# Interface mutations in a minibinder against a Gordonia DoxX-like protein

A glutamate set among largely nonpolar side chains was the most distinctive residue of the binding site on the target, a DoxX-like family protein from Gordonia. The surrounding helical surface was rich in leucine, isoleucine and valine, with a polar, mostly basic patch at one end.

Target sequence: MAKNDKSLDAVSLIGGGLAAVGLTHFVKPELFAPITAPVFPDDTTTWTYRNGACETAIGVALVSPRTRRLGLVGLAGYLGFLGYRAVQAKA

Starting binder, 93 residues: SLEEAIKALKRGFKRFLEEQVEVLEEIAEEYKNSPVYKKYEKIVKPNLKIAKNLLKKMDEDTPLADFAAIADVVIKLLTVVAVILEEVEEANN

All structures and binding outcomes were computed predictions, with no experimental affinity measurements behind them.

Binder helices 1 and 3 lay against the target helix bearing Val11, Ile14 and Val21. Binder Lys76 paired with the glutamate, target Glu55, while binder glutamates met target Lys6, Ser7, Arg68 and Arg69. Each variant was compared with its parent sequence, the best design up to that point.

## L85Y and E89Q

L85Y and E89Q, applied to the starting binder, yielded looser predicted binding. Binder Leu85 had only grazed target Ser7, whereas Glu89 had hydrogen-bonded to that serine's backbone and side chain. A neutral amide may have accepted those bonds less well, but the variant could not be placed reliably.

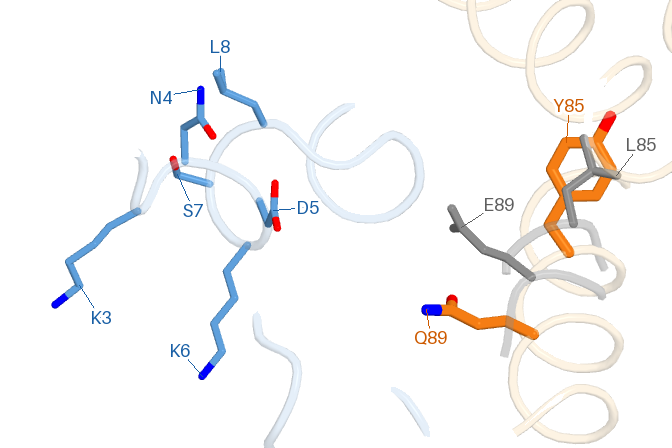
E89Q and L85Y near target Asn4 and Ser7, with old side chains gray, new ones orange and target residues blue. In every panel, a dashed line is a polar contact in that particular model; a bond that most other predictions lack is treated as absent in the text.

## F13M and E86K

With F13M and E86K, predicted binding came out far weaker. Binder Phe13 had covered target Gly17 and Val21, and Glu86 had formed a salt bridge with target Arg68. No dependable pose emerged. Either losing the flat ring or placing lysine beside arginine could have contributed.

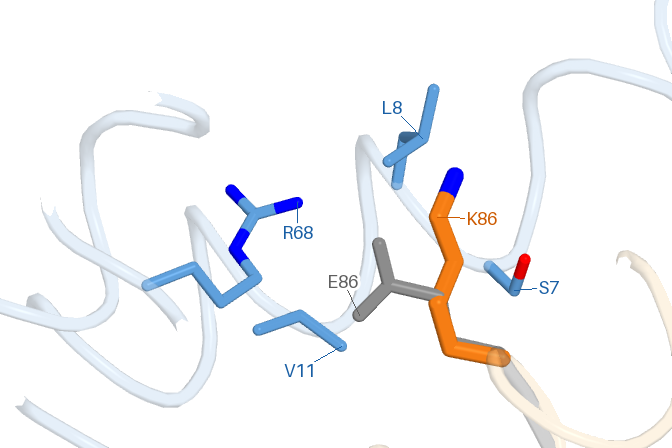
E86K, overlaid on the parent pose, near target Val11 and Arg68.

## V80R and E89Q

V80R with E89Q made a much worse predicted binder, with no settled orientation. Binder Val80 had lightly touched target Leu79, and Glu89 had bonded to target Ser7. The decline exceeded that of the earlier E89Q variant, suggesting that arginine was poorly accommodated beside the leucine.

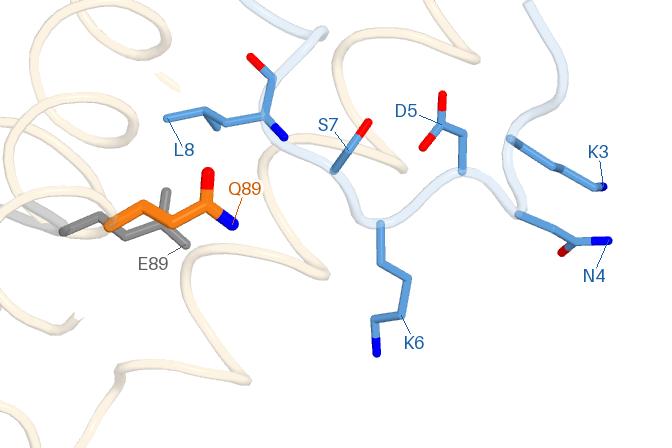
E89Q near target Asn4, Asp5 and Ser7.

## F16Y and L24I

Assessed together, F16Y and L24I were predicted to underperform the parent sequence. Binder Phe16 had packed against target Leu13; the tyrosine instead rested on Gly17 and hydrogen-bonded to the backbone of both residues. Binder Ile24 only brushed target Ile14, where leucine had packed, although binder Thr79 gained contact there. The new hydrogen bonds apparently did not compensate for the altered nonpolar packing.

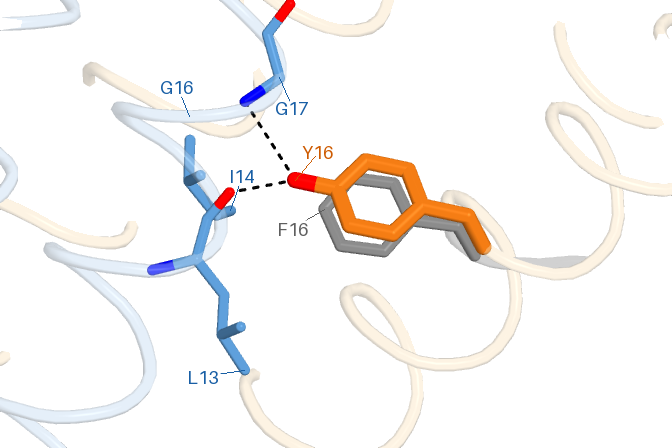
F16Y near target Leu13 and Gly17.

## Q20E, E26R and K76D

Introducing Q20E, E26R and K76D yielded far looser predicted binding and no credible pose. Binder Gln20 had lain against target Leu13 and Ile14, while Glu26 and Lys76 had paired with target Lys6 and Glu55, respectively. The mutations probably turned both attractions into repulsions and added charge over a nonpolar surface.

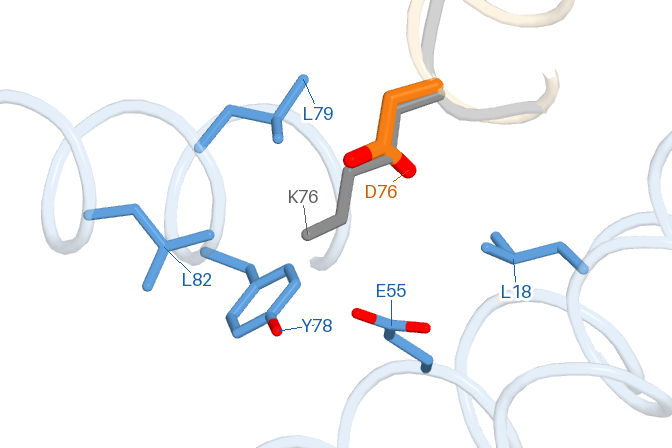
K76D, overlaid on the parent pose, near target Glu55 and Leu79.

## A69L and L78F

With A69L and L78F, computed binding came out much weaker. Binder Ala69 had fitted against target Ile35, and Leu78 against target Ile14. Both replacements were nonpolar but larger, so crowding was plausible, although the resulting model was too uncertain to show it.

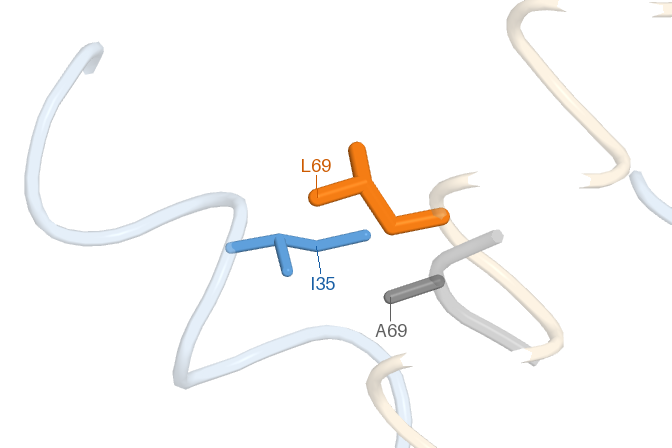
A69L beside target Ile35.

## E26H and I75L

E26H with I75L gave a far worse predicted binder whose placement was unresolved. Binder Glu26 had paired with target Lys6, and Ile75 had nestled among target Ile14, Gly17, Leu18 and Val21. Histidine removed the negative charge, and the different branching of leucine may have fitted poorly over the glycine. The two effects were not separated.

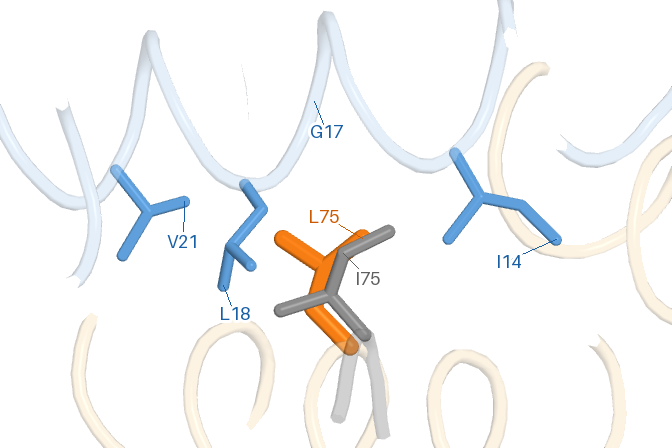
I75L among target Ile14, Gly17, Leu18 and Val21.

## L17M, V23E and S34D

On assessment, the L17M, V23E and S34D variant fell far short of the parent sequence in predicted binding and lacked a reliable pose. Binder Leu17 and the loop residue Ser34 had made no consistent target contact, and Val23 had merely skimmed target Ala10. These contacts did not explain so large a loss.

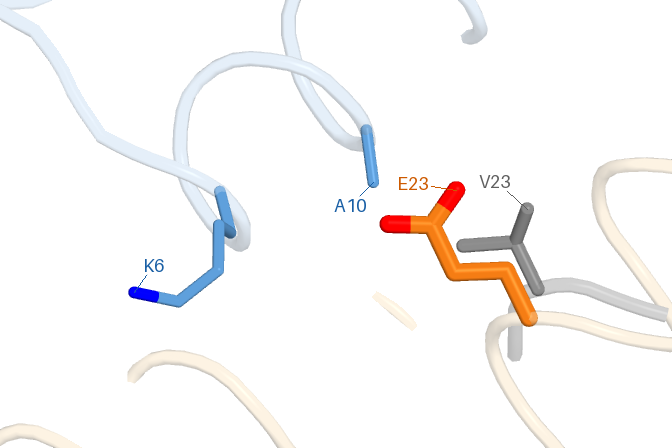
V23E near target Lys6 and Ala10.

## D72F, I75A and T79Y

D72F, I75A and T79Y yielded a much looser predicted binder with no trustworthy orientation. Binder Asp72 had touched target Val21 and Ile35, close to the like charge of Glu55, and Thr79 had met target Leu75. Any relief of that repulsion was presumably outweighed by the added aromatic bulk, the truncation of the central Ile75, or both.

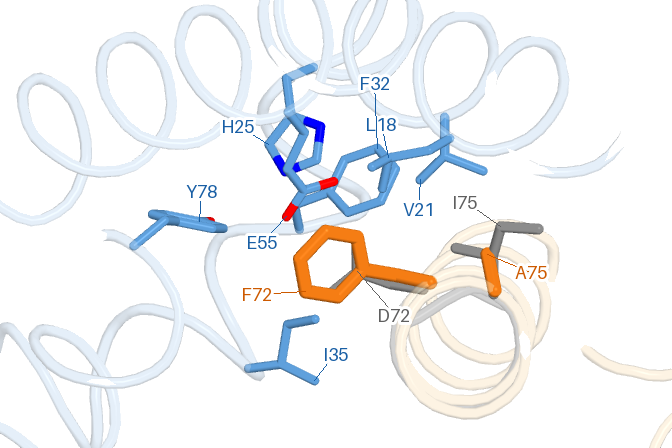
D72F and I75A, overlaid on the parent pose, near target Val21, Ile35 and Glu55.

## F16I, L24Q and L64V

With F16I, L24Q and L64V, modelled binding came out far weaker and the pose was uncertain. Binder Phe16, Leu24 and Leu64 had covered target Leu13, Ile14 and Leu31, respectively. Smaller or more polar side chains probably shielded these hydrophobic residues less well.

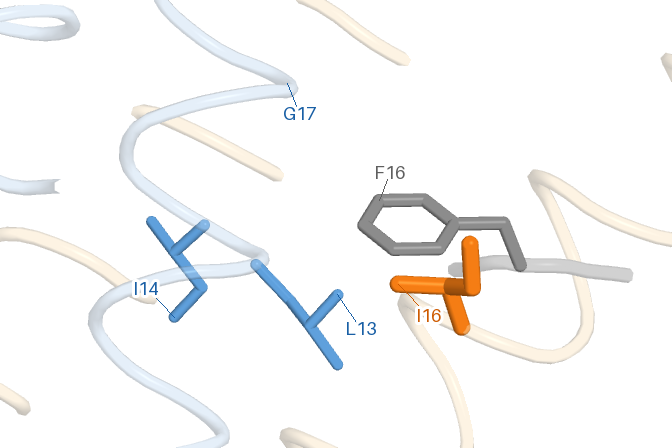
F16I near target Leu13, Ile14 and Gly17.

## T79M and E86Y

T79M with E86Y produced a much worse predicted binder that could not be positioned with confidence. Binder Thr79 had contacted target Leu75, and Glu86 had lain against target Ser7, Leu8 and Val11 while pairing with Arg68. Both replacements added bulk, and tyrosine removed a charge; either change could have hindered close approach.

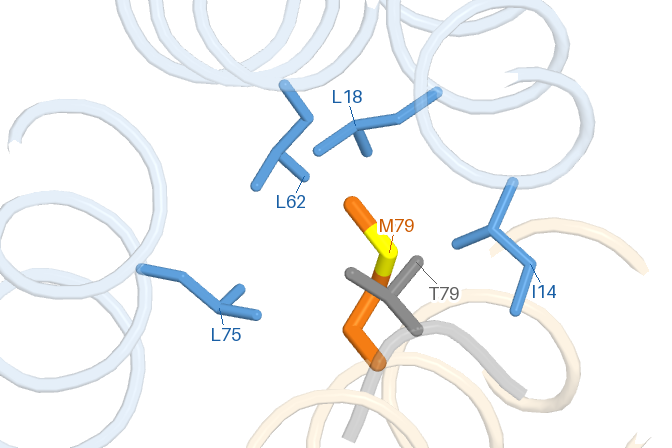
T79M near target Leu18, Leu62 and Leu75.

## F16V and E86R

Evaluated as a pair, F16V and E86R greatly underperformed the parent sequence in the prediction, leaving the complex ill defined. Valine probably lacked the reach of binder Phe16 toward target Leu13, and arginine in place of Glu86 would have faced the like charge of target Arg68.

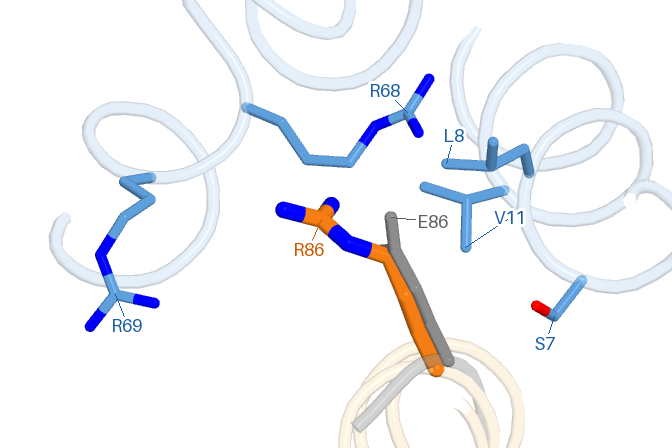
E86R, overlaid on the parent pose, near target Arg68 and Arg69.

## F13E, Q20F and E87G

Applying F13E, Q20F and E87G yielded far looser computed binding without a dependable pose. Binder Phe13 had covered target Gly17 and Val21, a poor setting for a carboxylate, and Gln20 had fitted against target Leu13 and Ile14, where a ring may have been too bulky. Glycine removed the side chain that had paired with target Arg69 and may also have destabilized helix 3.

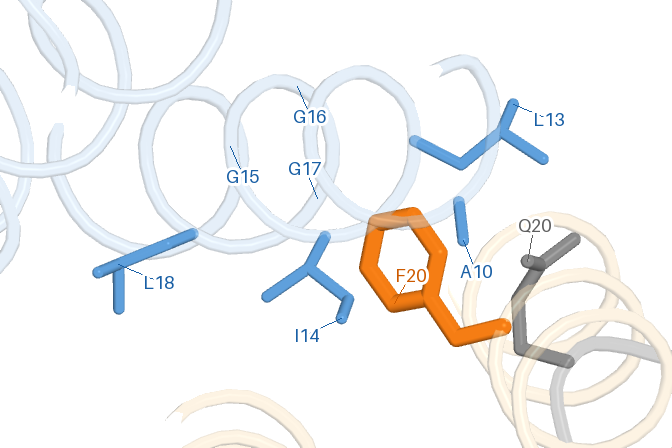
Q20F near target Leu13 and Ile14.

## L24I and E30W

With L24I and E30W, predicted binding came out weaker and the placement was doubtful. Binder Leu24 had packed against target Ile14, whereas Glu30 had no persistent contact in this parent. Both variants containing L24I declined, which suggested a preference for leucine, although neither isolated it.

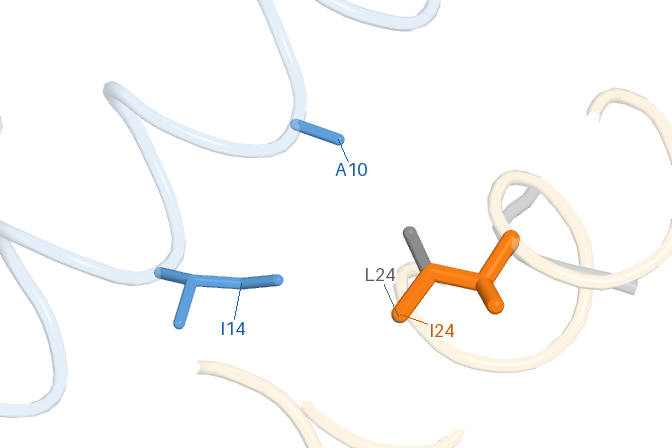
L24I near target Ala10 and Ile14.

## A65M, I75D and E86H

A65M, I75D and E86H made a far worse predicted binder with no clear pose. Binder Ala65 had touched target Leu31, and Glu86 had paired with target Arg68. Burying aspartate where Ile75 had met target Ile14, Leu18 and Val21 was a likely penalty, though its share was unknown.

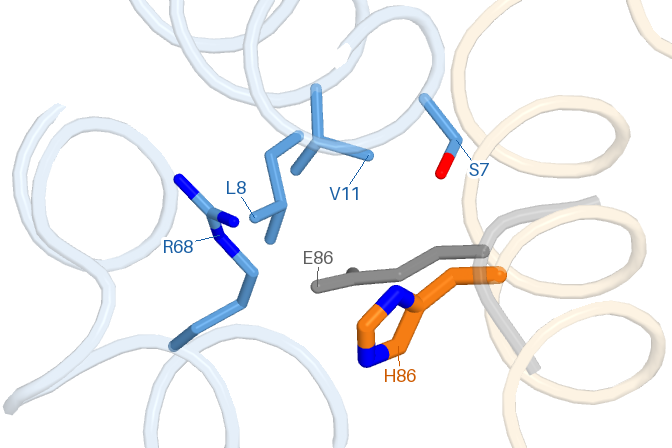
E86H, overlaid on the parent pose, near target Ser7 and Arg68.

## A69S, I75A and E86Q

When assessed, A69S, I75A and E86Q fell far below the parent sequence in predicted binding, and the interface could not be reliably modelled. Serine brought a hydroxyl to the contact with target Ile35, alanine probably left a gap over target Gly17, and glutamine removed the charge near target Arg68.

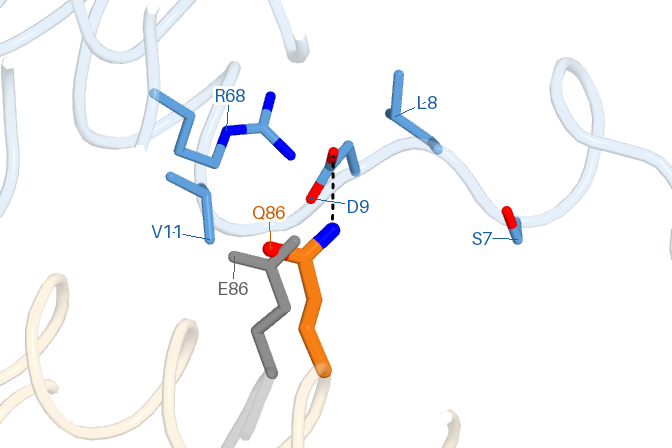
E86Q near target Ser7, Val11 and Arg68.

## L55I and V74A

L55I and V74A, applied to the still unchanged starting binder, yielded tighter predicted binding. Neither binder position 55, in helix 2, nor 74, in helix 3, contacted the target consistently before or after, so the contacts did not explain the gain. An adjustment of packing within the binder was one possibility. Both mutations entered the parent sequence.

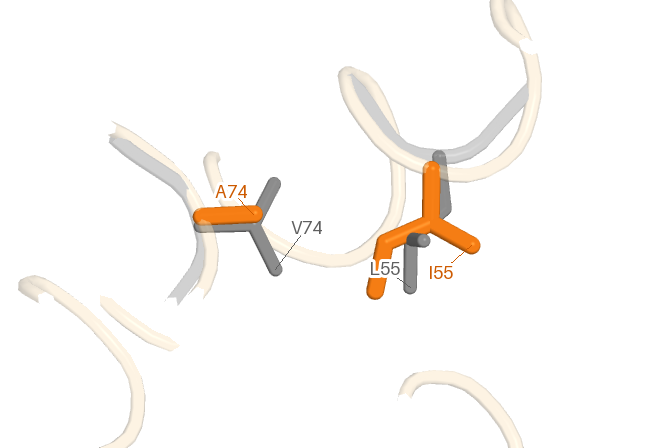
L55I and V74A in the binder, with no target residue near enough to be drawn.

## K76Y and V80M

With K76Y and V80M, predicted binding came out far weaker than for the new parent sequence, and no convincing pose remained. Binder Lys76 had formed a salt bridge with target Glu55 while lying along Tyr78 and Leu79; binder Val80 had only grazed target Leu75 and Leu79. Loss of the ion pair was a plausible cause, as with K76D, but methionine could also have contributed.

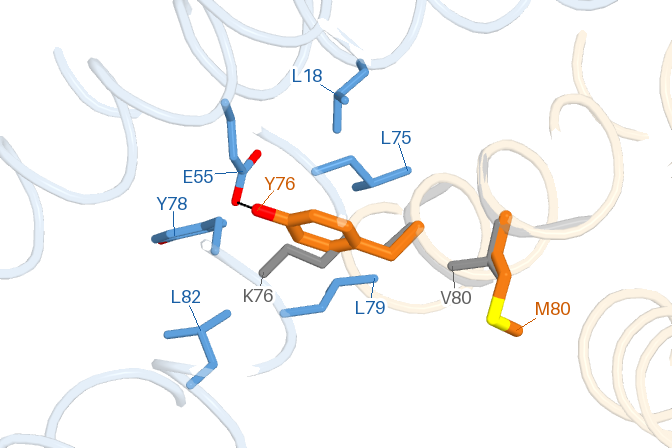
K76Y and V80M near target Glu55, Tyr78 and Leu79.

## E30K, A65K and E86D

E30K, A65K and E86D gave a better predicted binder, and all three were retained. In this parent, binder Glu30 had paired with target Lys6, whereas Lys30 made no lasting contact. Binder Lys65 kept the alanine's contact with target Leu31 and also reached Pro34. Binder Asp86 stayed against target Val11, lost the salt bridge to Arg68 and gained a hydrogen bond to Ser7. The added packing and hydrogen bond may have outweighed the lost ion pairs, but no single mutation could be credited.

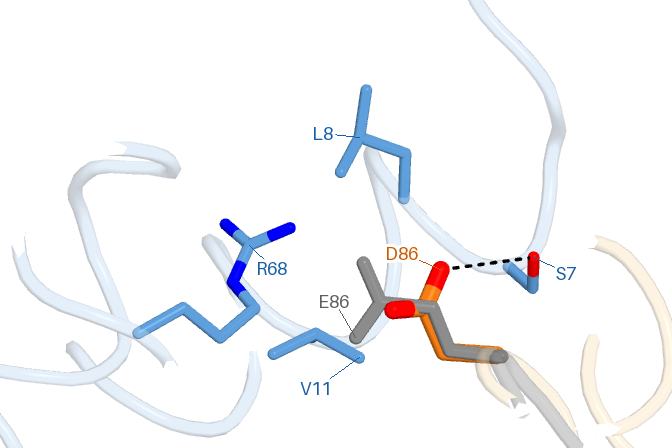
E86D near target Ser7, Val11 and Arg68.

## Final design and requirements of the site

The best design carried E30K, L55I, A65K, V74A and E86D. It was predicted to bind far better than the starting binder, with a confidently modelled interface.

Final sequence: SLEEAIKALKRGFKRFLEEQVEVLEEIAEKYKNSPVYKKYEKIVKPNLKIAKNLIKKMDEDTPLKDFAAIADVAIKLLTVVAVILDEVEEANN

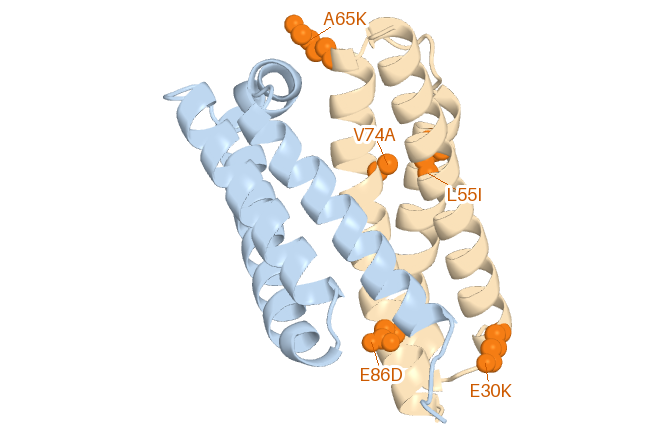
The final complex, with the target pale blue, the binder pale orange and side chains that differ from the start as orange spheres.

The predictions favored a closely fitted nonpolar center, with binder Ile75 over target Ile14, Gly17, Leu18 and Val21, flanked by phenylalanines at 13 and 16, leucines at 24 and 78, and a neutral Gln20. Compact binder residues at 68, 69, 79 and 82 lined helix 3, while Leu64 and the long side chain of Lys65 covered target Leu31.

The favored polar contacts were binder Lys76 with target Glu55, Glu26 with target Lys6, and Asp86 and Glu89 with target Ser7. An acid appeared to suit position 86, although its salt bridge to target Arg68 was dispensable. Because mutations were always combined, these preferences remained inferences. Overall, the predictions favored keeping the charges at 26, 76, 86 and 89, and avoiding new charge in the nonpolar center, smaller or differently branched residues at 16, 24 and 75, and extra bulk at 69, 78 and 79.